Scientist: The target is a DUF3269 domain-containing protein, and the binder is an antibody Fv.

Target sequence: MMQQYFLYRDNDEKVISVVPLENGLNEVGNFTGAYFAGPTKEMTDDELMHFKSVHNLYYEQELGSQINIFDL

Starting design: VH: EVQLVESGGGLVQPGGSLRLSCAASGFTLSSYEMHWVRQAPGKGLEWVSAISDYKDLTYYADSVKGRFTISRDNSKNTLYLQMNSLRAEDTAVYYCARPDLELSPNPFTLAVWGQGTLVTVSS VL: DIQMTQSPSSLSASVGDRVTITCQASQDIYFFLNWYQQKPGKAPKLLIYDADDLVTGVPSRFSGSGSGTDFTFTISSLQPEDIATYYCQQAADLPLTFGQGTKVEIK

Predicted structure:
């Protein structure tokens, strides 16, 4: 069970919050600083991966100099 | 109050150019992905273009790629669509549209629309 | 590109009737589907987003269902003010694409 994490733009801006749930779904919402209590949507892993790809979002470990795979 | 107002439509000859404007009020335009959608008379809706809130990345429908340019001027809180090499099939009402991120995290859900501006391309 | 096939292209029904419109995507769009209402001379109005979520203030007689490739929009009891053209729109990928529309009339 993963703890809460975020999806980022390639400039390190947090955009999306993700809370993995025990049933295997992910609770996904917009991150807007102090206002992150906006509407959420439950997504399967496949739905979330599609959303991430289409909207050019990144995991934290994909940012900066830690990973050289961003050239795909 | 959130509002979008399009302007700049009119009659233009084939091969001509026209620039549409979409004035935004009640929100900061640069914080949102913005879209243009058009509707030919008596026809359905056709997505035209988008500009992202991040680095102003631009996207176009194949039917307009290379002829239309989406842009914005954040100091004027205004979105633009520069239309060049216009053709008869570009005749349509043009709408600008914005997502509502308090409604859905998906910026492709178009919750706020302007009233539209008519572009007629005719000899 | 994802093609959206909407059916029927038009329908005529009586006040109080149940109206059903279908929308089929050419590939899996998960739940990323929206429904719009458009009255003549007006901009489209978002009614339903993410397949089945009703926009605040939209009457409860409107509903949506489906996932994957097959989606349904329902008006449980047609009212005179529901005369409009209805569009589905996939929100899964660019280019955004719309169904061709369904014109709803009162007979």
């Amino acid at each position: 069970m993963m703890q809460q994490y975020f999806l980022y733009r390639d400039n390190d801006e947090k955009v999306i919050s993700v809370v993995p749930l025990e049933n295997g779904l992910n609770e996904v919402g917009n991150f807007t600083g102090a206002y992150f209590a906006g509407p959420t949507k439950e997504m399967t892993d496949d739905e979330l991966m599609h959303f991430k790809s289409v909207h050019n979002l990144y995991y934290e470990q994909e940012l900066g100099s830690q990973i050289n795979i961003f050239d795909l | 109050e959130v509002q979008l107002v399009e302007s700049g439509g009119g009659l233009v000859q084939p091969g001509g150019s026209l620039r549409l404007s979409c004035a935004a009020s009640g929100f900061t335009l640069s914080s949102y992905e913005m879209h243009w959608v058009r509707q030919a008379p008596g026809k359905g809706l056709e997505w035209v273009s988008a500009i992202s809130d991040y680095k102003d990345l631009t996207y176009y429908a194949d039917s307009v790629k290379g002829r239309f340019t989406i842009s914005r001027d954040n100091s004027k809180n205004t979105l633009y669509l520069q239309m060049n090499s216009l053709r008869a099939e570009d005749t349509a009402v043009y709408y600008c549209a914005r997502p509502d991120l308090e409604l859905s995290p998906n910026p492709f859900t178009l919750a706020v629309w302007g009233q539209g501006t008519l572009v007629t391309v005719s000899s | 590109d994802i093609q959206m096939t909407q059916s029927p292209s038009s329908l005529s029904a009586s006040v109080g009737d149940r109206v059903t419109i279908t929308c089929q995507a050419s590939q899996d769009i998960y739940f990323f589907l929206n429904w719009y209402q458009q009255k003549p001379g007006k901009a489209p109005k978002l009614l339903i987003y993410d397949a089945d979520d009703l926009v605040t203030g939209v009457p409860s007689r409107f509903s949506g269902s489906g996932s994957g490739t097959d989606f349904t929009f329902t008006i449980s009891s047609l009212q005179p003010e529901d005369i409009a053209t209805y569009y589905c729109q996939q929100a899964a990928d660019l280019p955004l694409t719309f169904g061709q529309g369904t014109k709803v009339e009162i007979k």

How does the antibody sit on the target?

Colleague: Heavy CDR2 meets a target loop, with heavy Tyr54 lying along Arg9, Asp10 and Asn11, flanked by salt bridges. Heavy CDR3 reaches the target's strand residue Asn30 and its helical Phe51, Val54 and His55. Light Tyr30, Phe31 and Phe32 cover target Lys41, Met43, Glu47, His50 and Phe51. Numbering runs sequentially along each chain. All the structures and binding effects here are computed, not measured.

Scientist: What does light Y30E do?

Colleague: Predicted affinity falls sharply. The tyrosine rests against target Glu47 and His50, and the glutamate design cannot be placed reliably. Losing the ring while bringing a negative charge near Glu47 is a plausible cause.

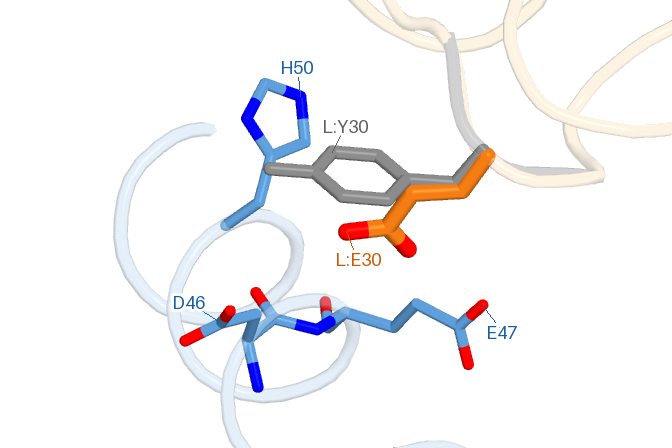
Light Y30E laid onto the earlier pose, with the old side chain gray, the new one orange, and target Asp46, Glu47 and His50 blue. In every panel, a dashed line is a polar contact in that particular model; the text counts only contacts that most of the models share.

Scientist: And heavy L101K + heavy N106Y + light Y30R?

Colleague: That is predicted to be very damaging. Beforehand, the backbone of heavy Leu101 hydrogen-bonds to target Asn30, heavy Asn106 leans on target Phe51, and light Tyr30 covers the helix. Afterwards there is no dependable structure, and no single change can be blamed.

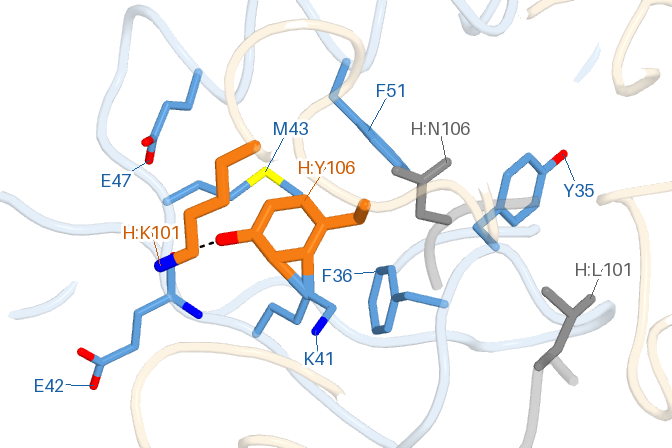
Heavy N106Y and L101K, with target residues including Tyr35, Lys41, Met43 and Phe51.

Scientist: What about heavy L103E?

Colleague: Predicted affinity falls. The leucine only grazes target Pro39, so lost packing explains little, and the new binding arrangement is uncertain. A charge may be costly here if it is partly shielded from water.

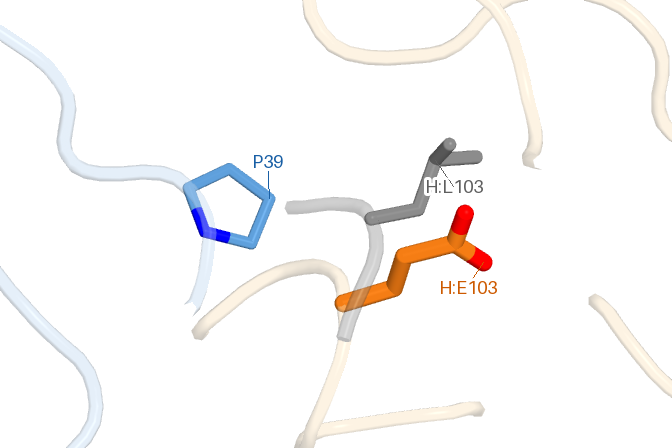
Heavy L103E beside target Pro39.

Scientist: And heavy L103A, at the same position?

Colleague: It is predicted to be tolerated, with no gain, so the starting design stays. Alanine brushes target Pro39 as leucine does, suggesting that leucine's extra bulk contributes little.

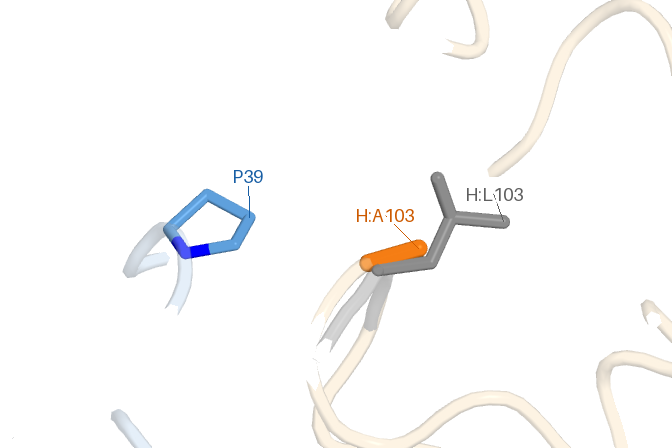
Heavy L103A beside target Pro39.

Scientist: How does heavy Y54F + S104I + F108L fare?

Colleague: Predicted affinity falls steeply. Heavy Tyr54 hydrogen-bonds to target Asp10 and the backbone of Asn11, heavy Ser104 skims target Asn30 and Pro39, and heavy Phe108 lies against target Val54 and His55. The altered design has no trustworthy placement. Removing the tyrosine hydroxyl or the ring at heavy 108 could each matter, but their effects are not separated.

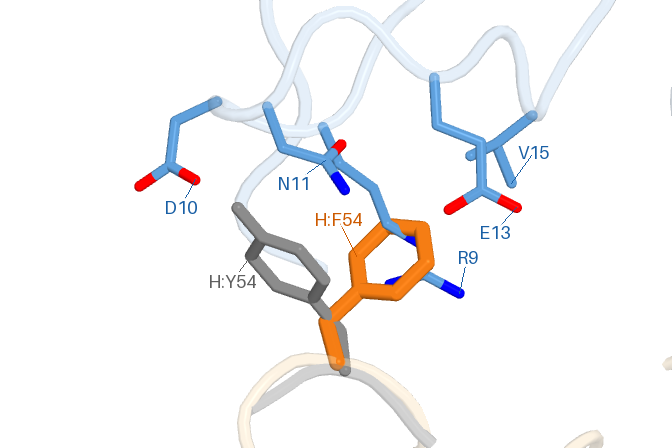
Heavy Y54F laid onto the earlier pose, near target Arg9, Asp10 and Asn11.

Scientist: What happens with light A92S?

Colleague: It is predicted to be advantageous, and this becomes the best design so far. Alanine hydrogen-bonds to target His50 through its backbone. Serine keeps that bond and also engages the histidine with its side chain, while neighboring light Asp93 gains a hydrogen bond to it too. A small hydroxyl seems well suited to histidine's polar ring.

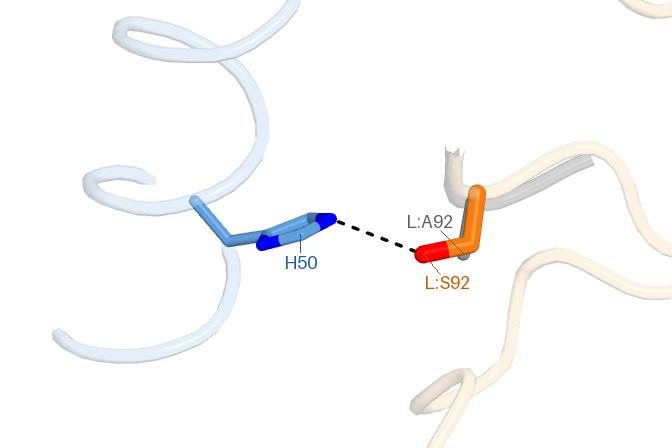
Light A92S beside target His50.

Scientist: With that serine carried forward, what does heavy Y54L do?

Colleague: Predicted affinity falls. Leucine still sits against target Arg9 and Asn11, but it loses the packing with Asp10 and the hydrogen bonds to Asp10 and the Asn11 backbone. Hydrophobic bulk alone appears insufficient for this polar loop.

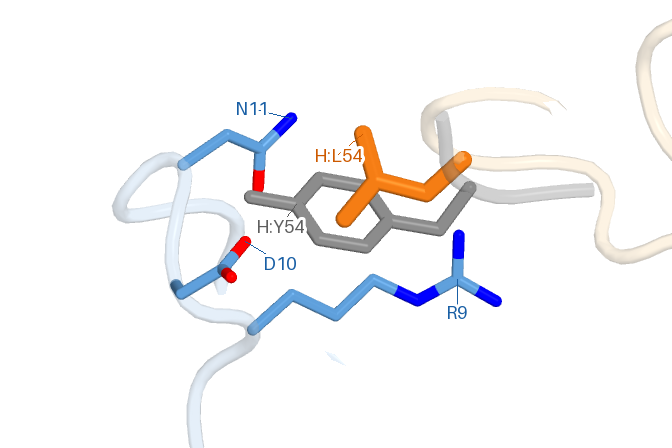
Heavy Y54L with target Arg9, Asp10 and Asn11.

Scientist: And light Y30T?

Colleague: The change is predicted to be severely damaging. The ring lying on target Glu47 and His50 is gone, and no reliable complex emerges. Since neutral threonine suffers as glutamate does, the missing tyrosine is a better common explanation than charge repulsion.

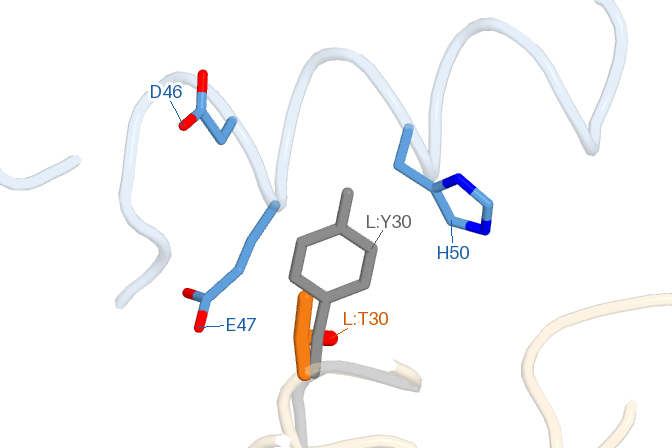
Light Y30T laid onto the earlier pose, near target Asp46, Glu47 and His50.

Scientist: What about heavy L101P?

Colleague: Predicted affinity holds about level, and the change is not kept. The backbone hydrogen bond to target Asn30 survives. Proline has no backbone NH but can still accept a bond through its carbonyl, which may be why it serves as well as leucine.

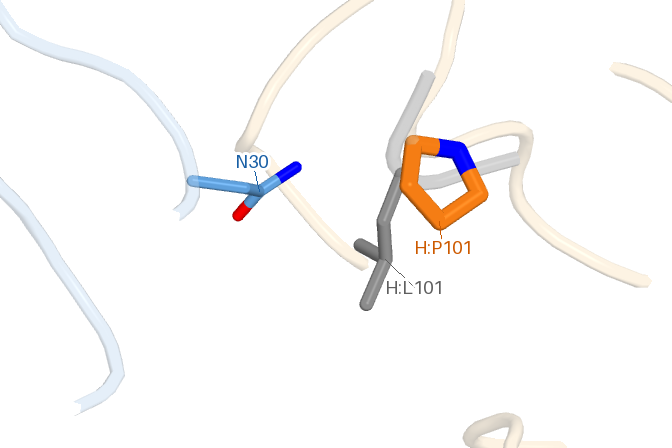
Heavy L101P beside target Asn30.

Scientist: What comes of heavy Y54R + heavy Y59E + light S92T?

Colleague: A large fall in predicted affinity. The changes reach heavy Tyr54 on the target's Arg9 loop, heavy Tyr59 at the fringe of target Asn56, and light Ser92 on target His50. Arginine might repel Arg9, and threonine might crowd His50, but without a credible structure these remain guesses.

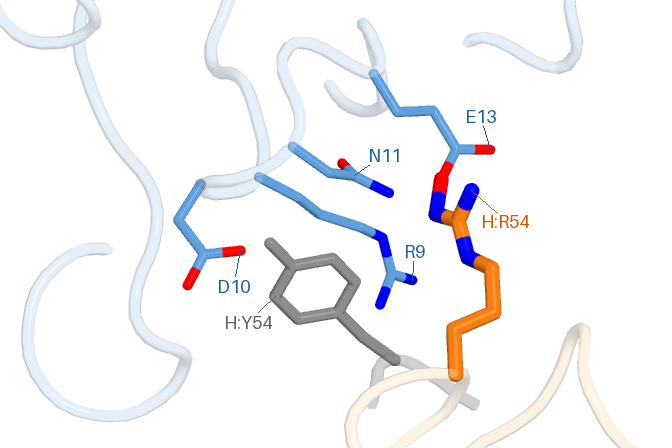
Heavy Y54R with target Arg9, Asp10, Asn11 and Glu13.

Scientist: And heavy Y54F + heavy L101F + light F31L?

Colleague: This is predicted to be highly damaging, and its binding geometry is unresolved. Heavy 54 loses its hydroxyl, heavy 101 grows bulkier where its backbone meets target Asn30, and light 31 loses the ring spanning target Lys41, Met43 and Glu47. Both designs containing heavy Y54F fare badly, which casts suspicion on the missing hydroxyl without isolating it.

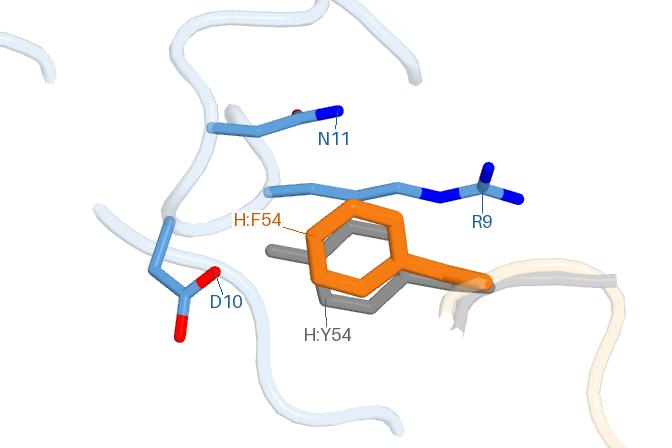
Heavy Y54F laid onto the earlier pose, with target Arg9, Asp10 and Asn11.

Scientist: How about heavy Y54Q + E102H + F108Q?

Colleague: Predicted affinity falls a long way. Heavy Glu102 has only a glancing contact with target Pro39, whereas the replaced rings cover the target's Arg9 loop and its Val54 and His55. Flexible, polar glutamines probably replace those broad surfaces poorly, though the new contacts cannot be modelled with confidence.

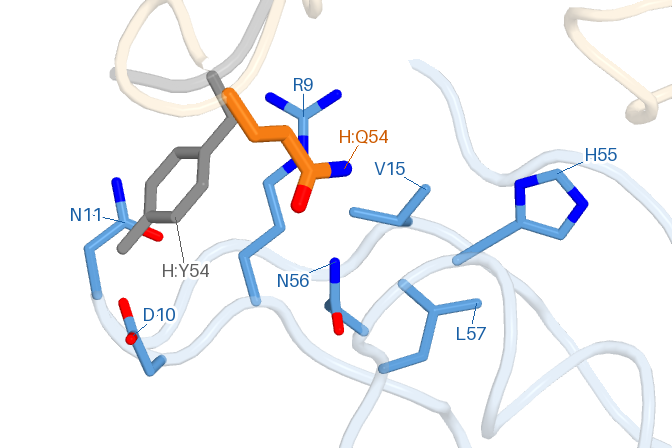
Heavy Y54Q laid onto the earlier pose, with target residues including Arg9, Asp10 and Asn11.

Scientist: What does heavy L103Y do?

Colleague: Tyrosine is predicted to be tolerated, but it is not carried forward. Like leucine and alanine, it hardly reaches target Pro39. Size seems unimportant here, and only the charged glutamate is predicted to hurt.

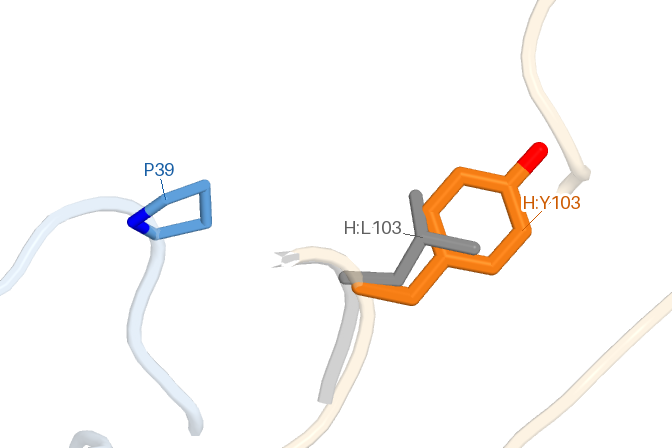
Heavy L103Y beside target Pro39.

Scientist: And heavy E102Y + heavy N106W + light D50N?

Colleague: Together they are predicted to be damaging. Heavy Trp106 extends the contact from target Phe51 to Met43 and His55. Heavy Tyr102 skims target Tyr35, Ala37 and Gly38 as well as Pro39, and heavy Pro105 gains contact with target Ile16. However, light Asn50 loses the packing and backbone hydrogen bond that aspartate makes with target Lys41 in the best design so far. Removing a negative charge beside that lysine may outweigh the added surface, or the larger rings may fit with strain.

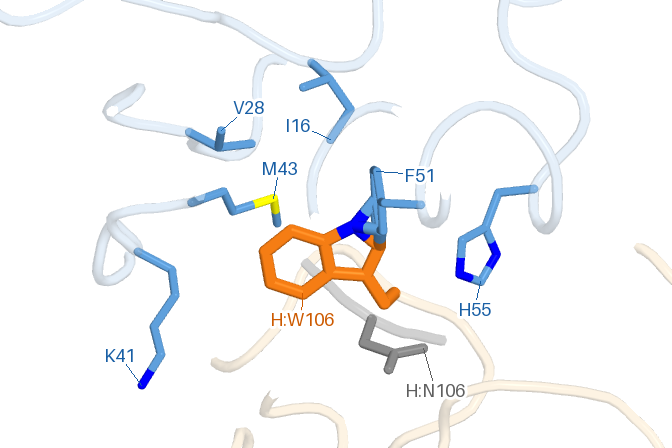
Heavy N106W with target residues including Met43, Phe51 and His55.

Scientist: What about heavy D53Q?

Colleague: Predicted affinity falls. Aspartate forms a salt bridge with target Arg9, while glutamine makes only a hydrogen bond. The partner is the same, so the charge attraction is probably what is missed.

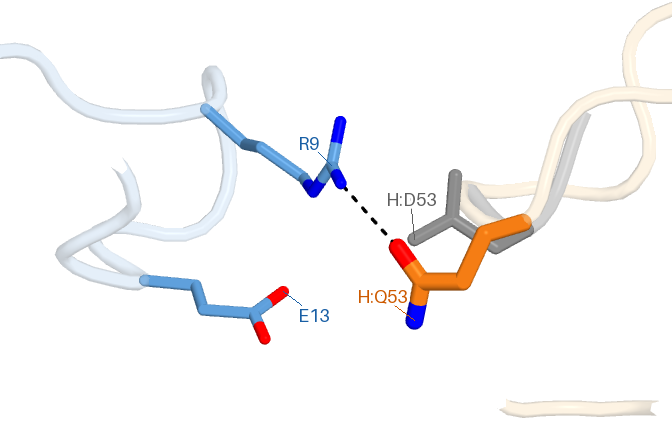
Heavy D53Q with target Arg9 and Glu13.

Scientist: How does heavy L101P + E102L + P105L fare?

Colleague: Predicted affinity rises greatly, making this the best design so far. Heavy Pro105 only brushes target Ile16, Val28, Asn30 and Phe51, whereas leucine settles against the target strand at Val28, Gly29 and Asn30. Heavy Leu102 stays marginal at target Pro39. Heavy 101 loses its backbone hydrogen bond to target Asn30, as light Asp50 does with target Lys41.

Leucine's longer nonpolar reach at heavy 105 is an appealing explanation, since glycine leaves room for close approach and heavy L101P alone is neutral. Still, removing the charge at heavy 102 or reshaping the loop could contribute, so the credit belongs to the combination.

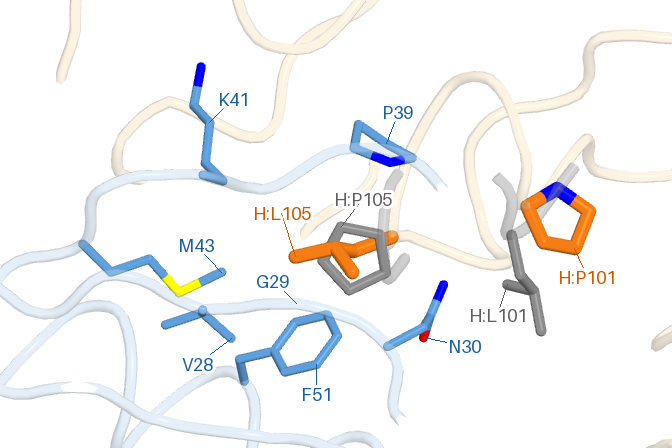
Heavy P105L and L101P, with target residues including Val28, Gly29, Asn30 and Pro39.

Scientist: From that design, what does heavy P101K do?

Colleague: Predicted affinity is essentially unchanged, so proline stays. Either residue makes only faint contact with target Asn30 and Pro39, suggesting that this side chain has little to do at the interface.

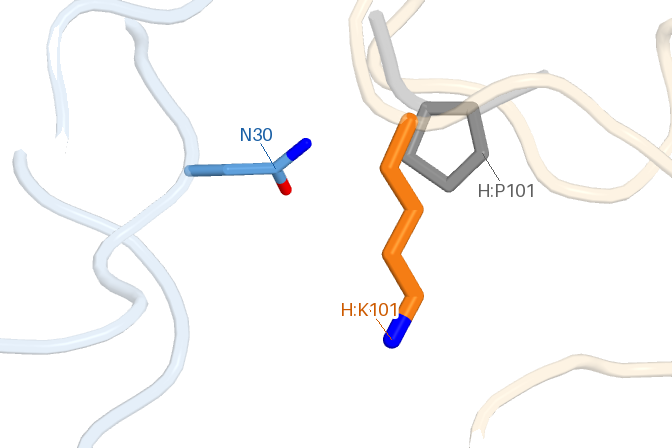
Heavy P101K beside target Asn30.

Scientist: And heavy K55R?

Colleague: It is predicted to be tolerated without benefit, and lysine remains. Both residues form a salt bridge with target Asp10, which apparently accepts either shape of positive side chain.

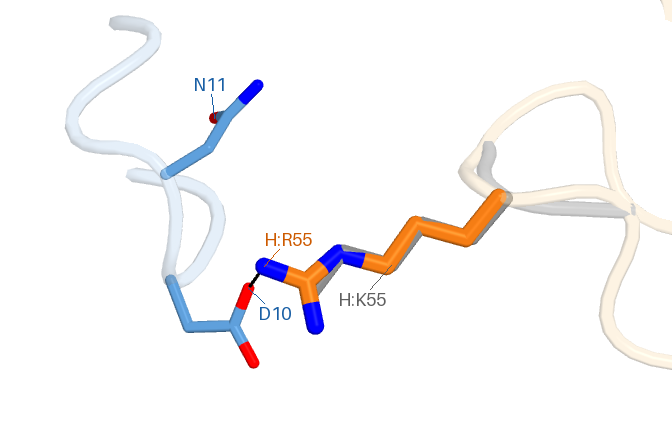
Heavy K55R with target Asp10 and Asn11.

Scientist: Which design is best overall?

Colleague: The one carrying light A92S + heavy L101P + heavy E102L + heavy P105L. Its predicted affinity is far above that of the starting design, and its interface is modelled with confidence.

Final design: VH: EVQLVESGGGLVQPGGSLRLSCAASGFTLSSYEMHWVRQAPGKGLEWVSAISDYKDLTYYADSVKGRFTISRDNSKNTLYLQMNSLRAEDTAVYYCARPDPLLSLNPFTLAVWGQGTLVTVSS VL: DIQMTQSPSSLSASVGDRVTITCQASQDIYFFLNWYQQKPGKAPKLLIYDADDLVTGVPSRFSGSGSGTDFTFTISSLQPEDIATYYCQQASDLPLTFGQGTKVEIK

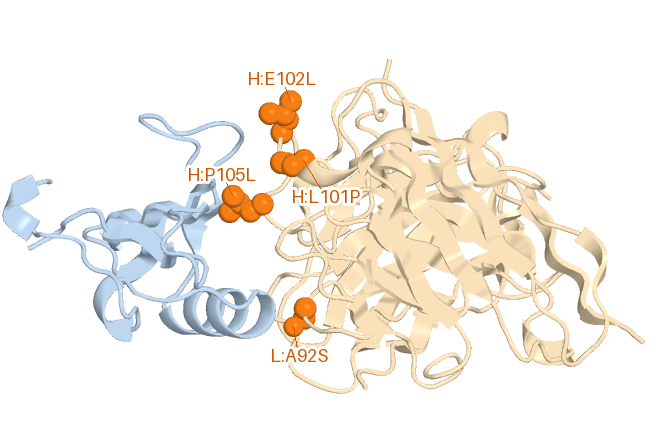
The whole final complex, with the target pale blue, the binder pale orange and the side chains that differ from the start as orange spheres.

Scientist: What does this target want from a binder?

Colleague: At the target loop from Arg9 to Asn11, the predictions favor a negative charge at heavy 53, a hydrogen-bonding tyrosine at heavy 54, and lysine or arginine at heavy 55. At the target helix, they favor tyrosine at light 30 and a small hydroxyl at light 92, which joins light Asp93 in bonding to target His50. Along the target strand from Val28 to Asn30, they favor nonpolar heavy Leu105, in company with heavy Leu102 and either proline or lysine at heavy 101.

Light Phe31, light Phe32 and heavy Phe108 supply further aromatic packing, and light Asp50 and Asp53 meet target Lys41, though none of these is tested alone. Heavy 101 and 103 allow some variety. The predictions argue against glutamate at heavy 103, neutralizing heavy Asp53, replacing heavy Tyr54 or light Tyr30, and assuming that larger side chains with more contacts will bind more tightly.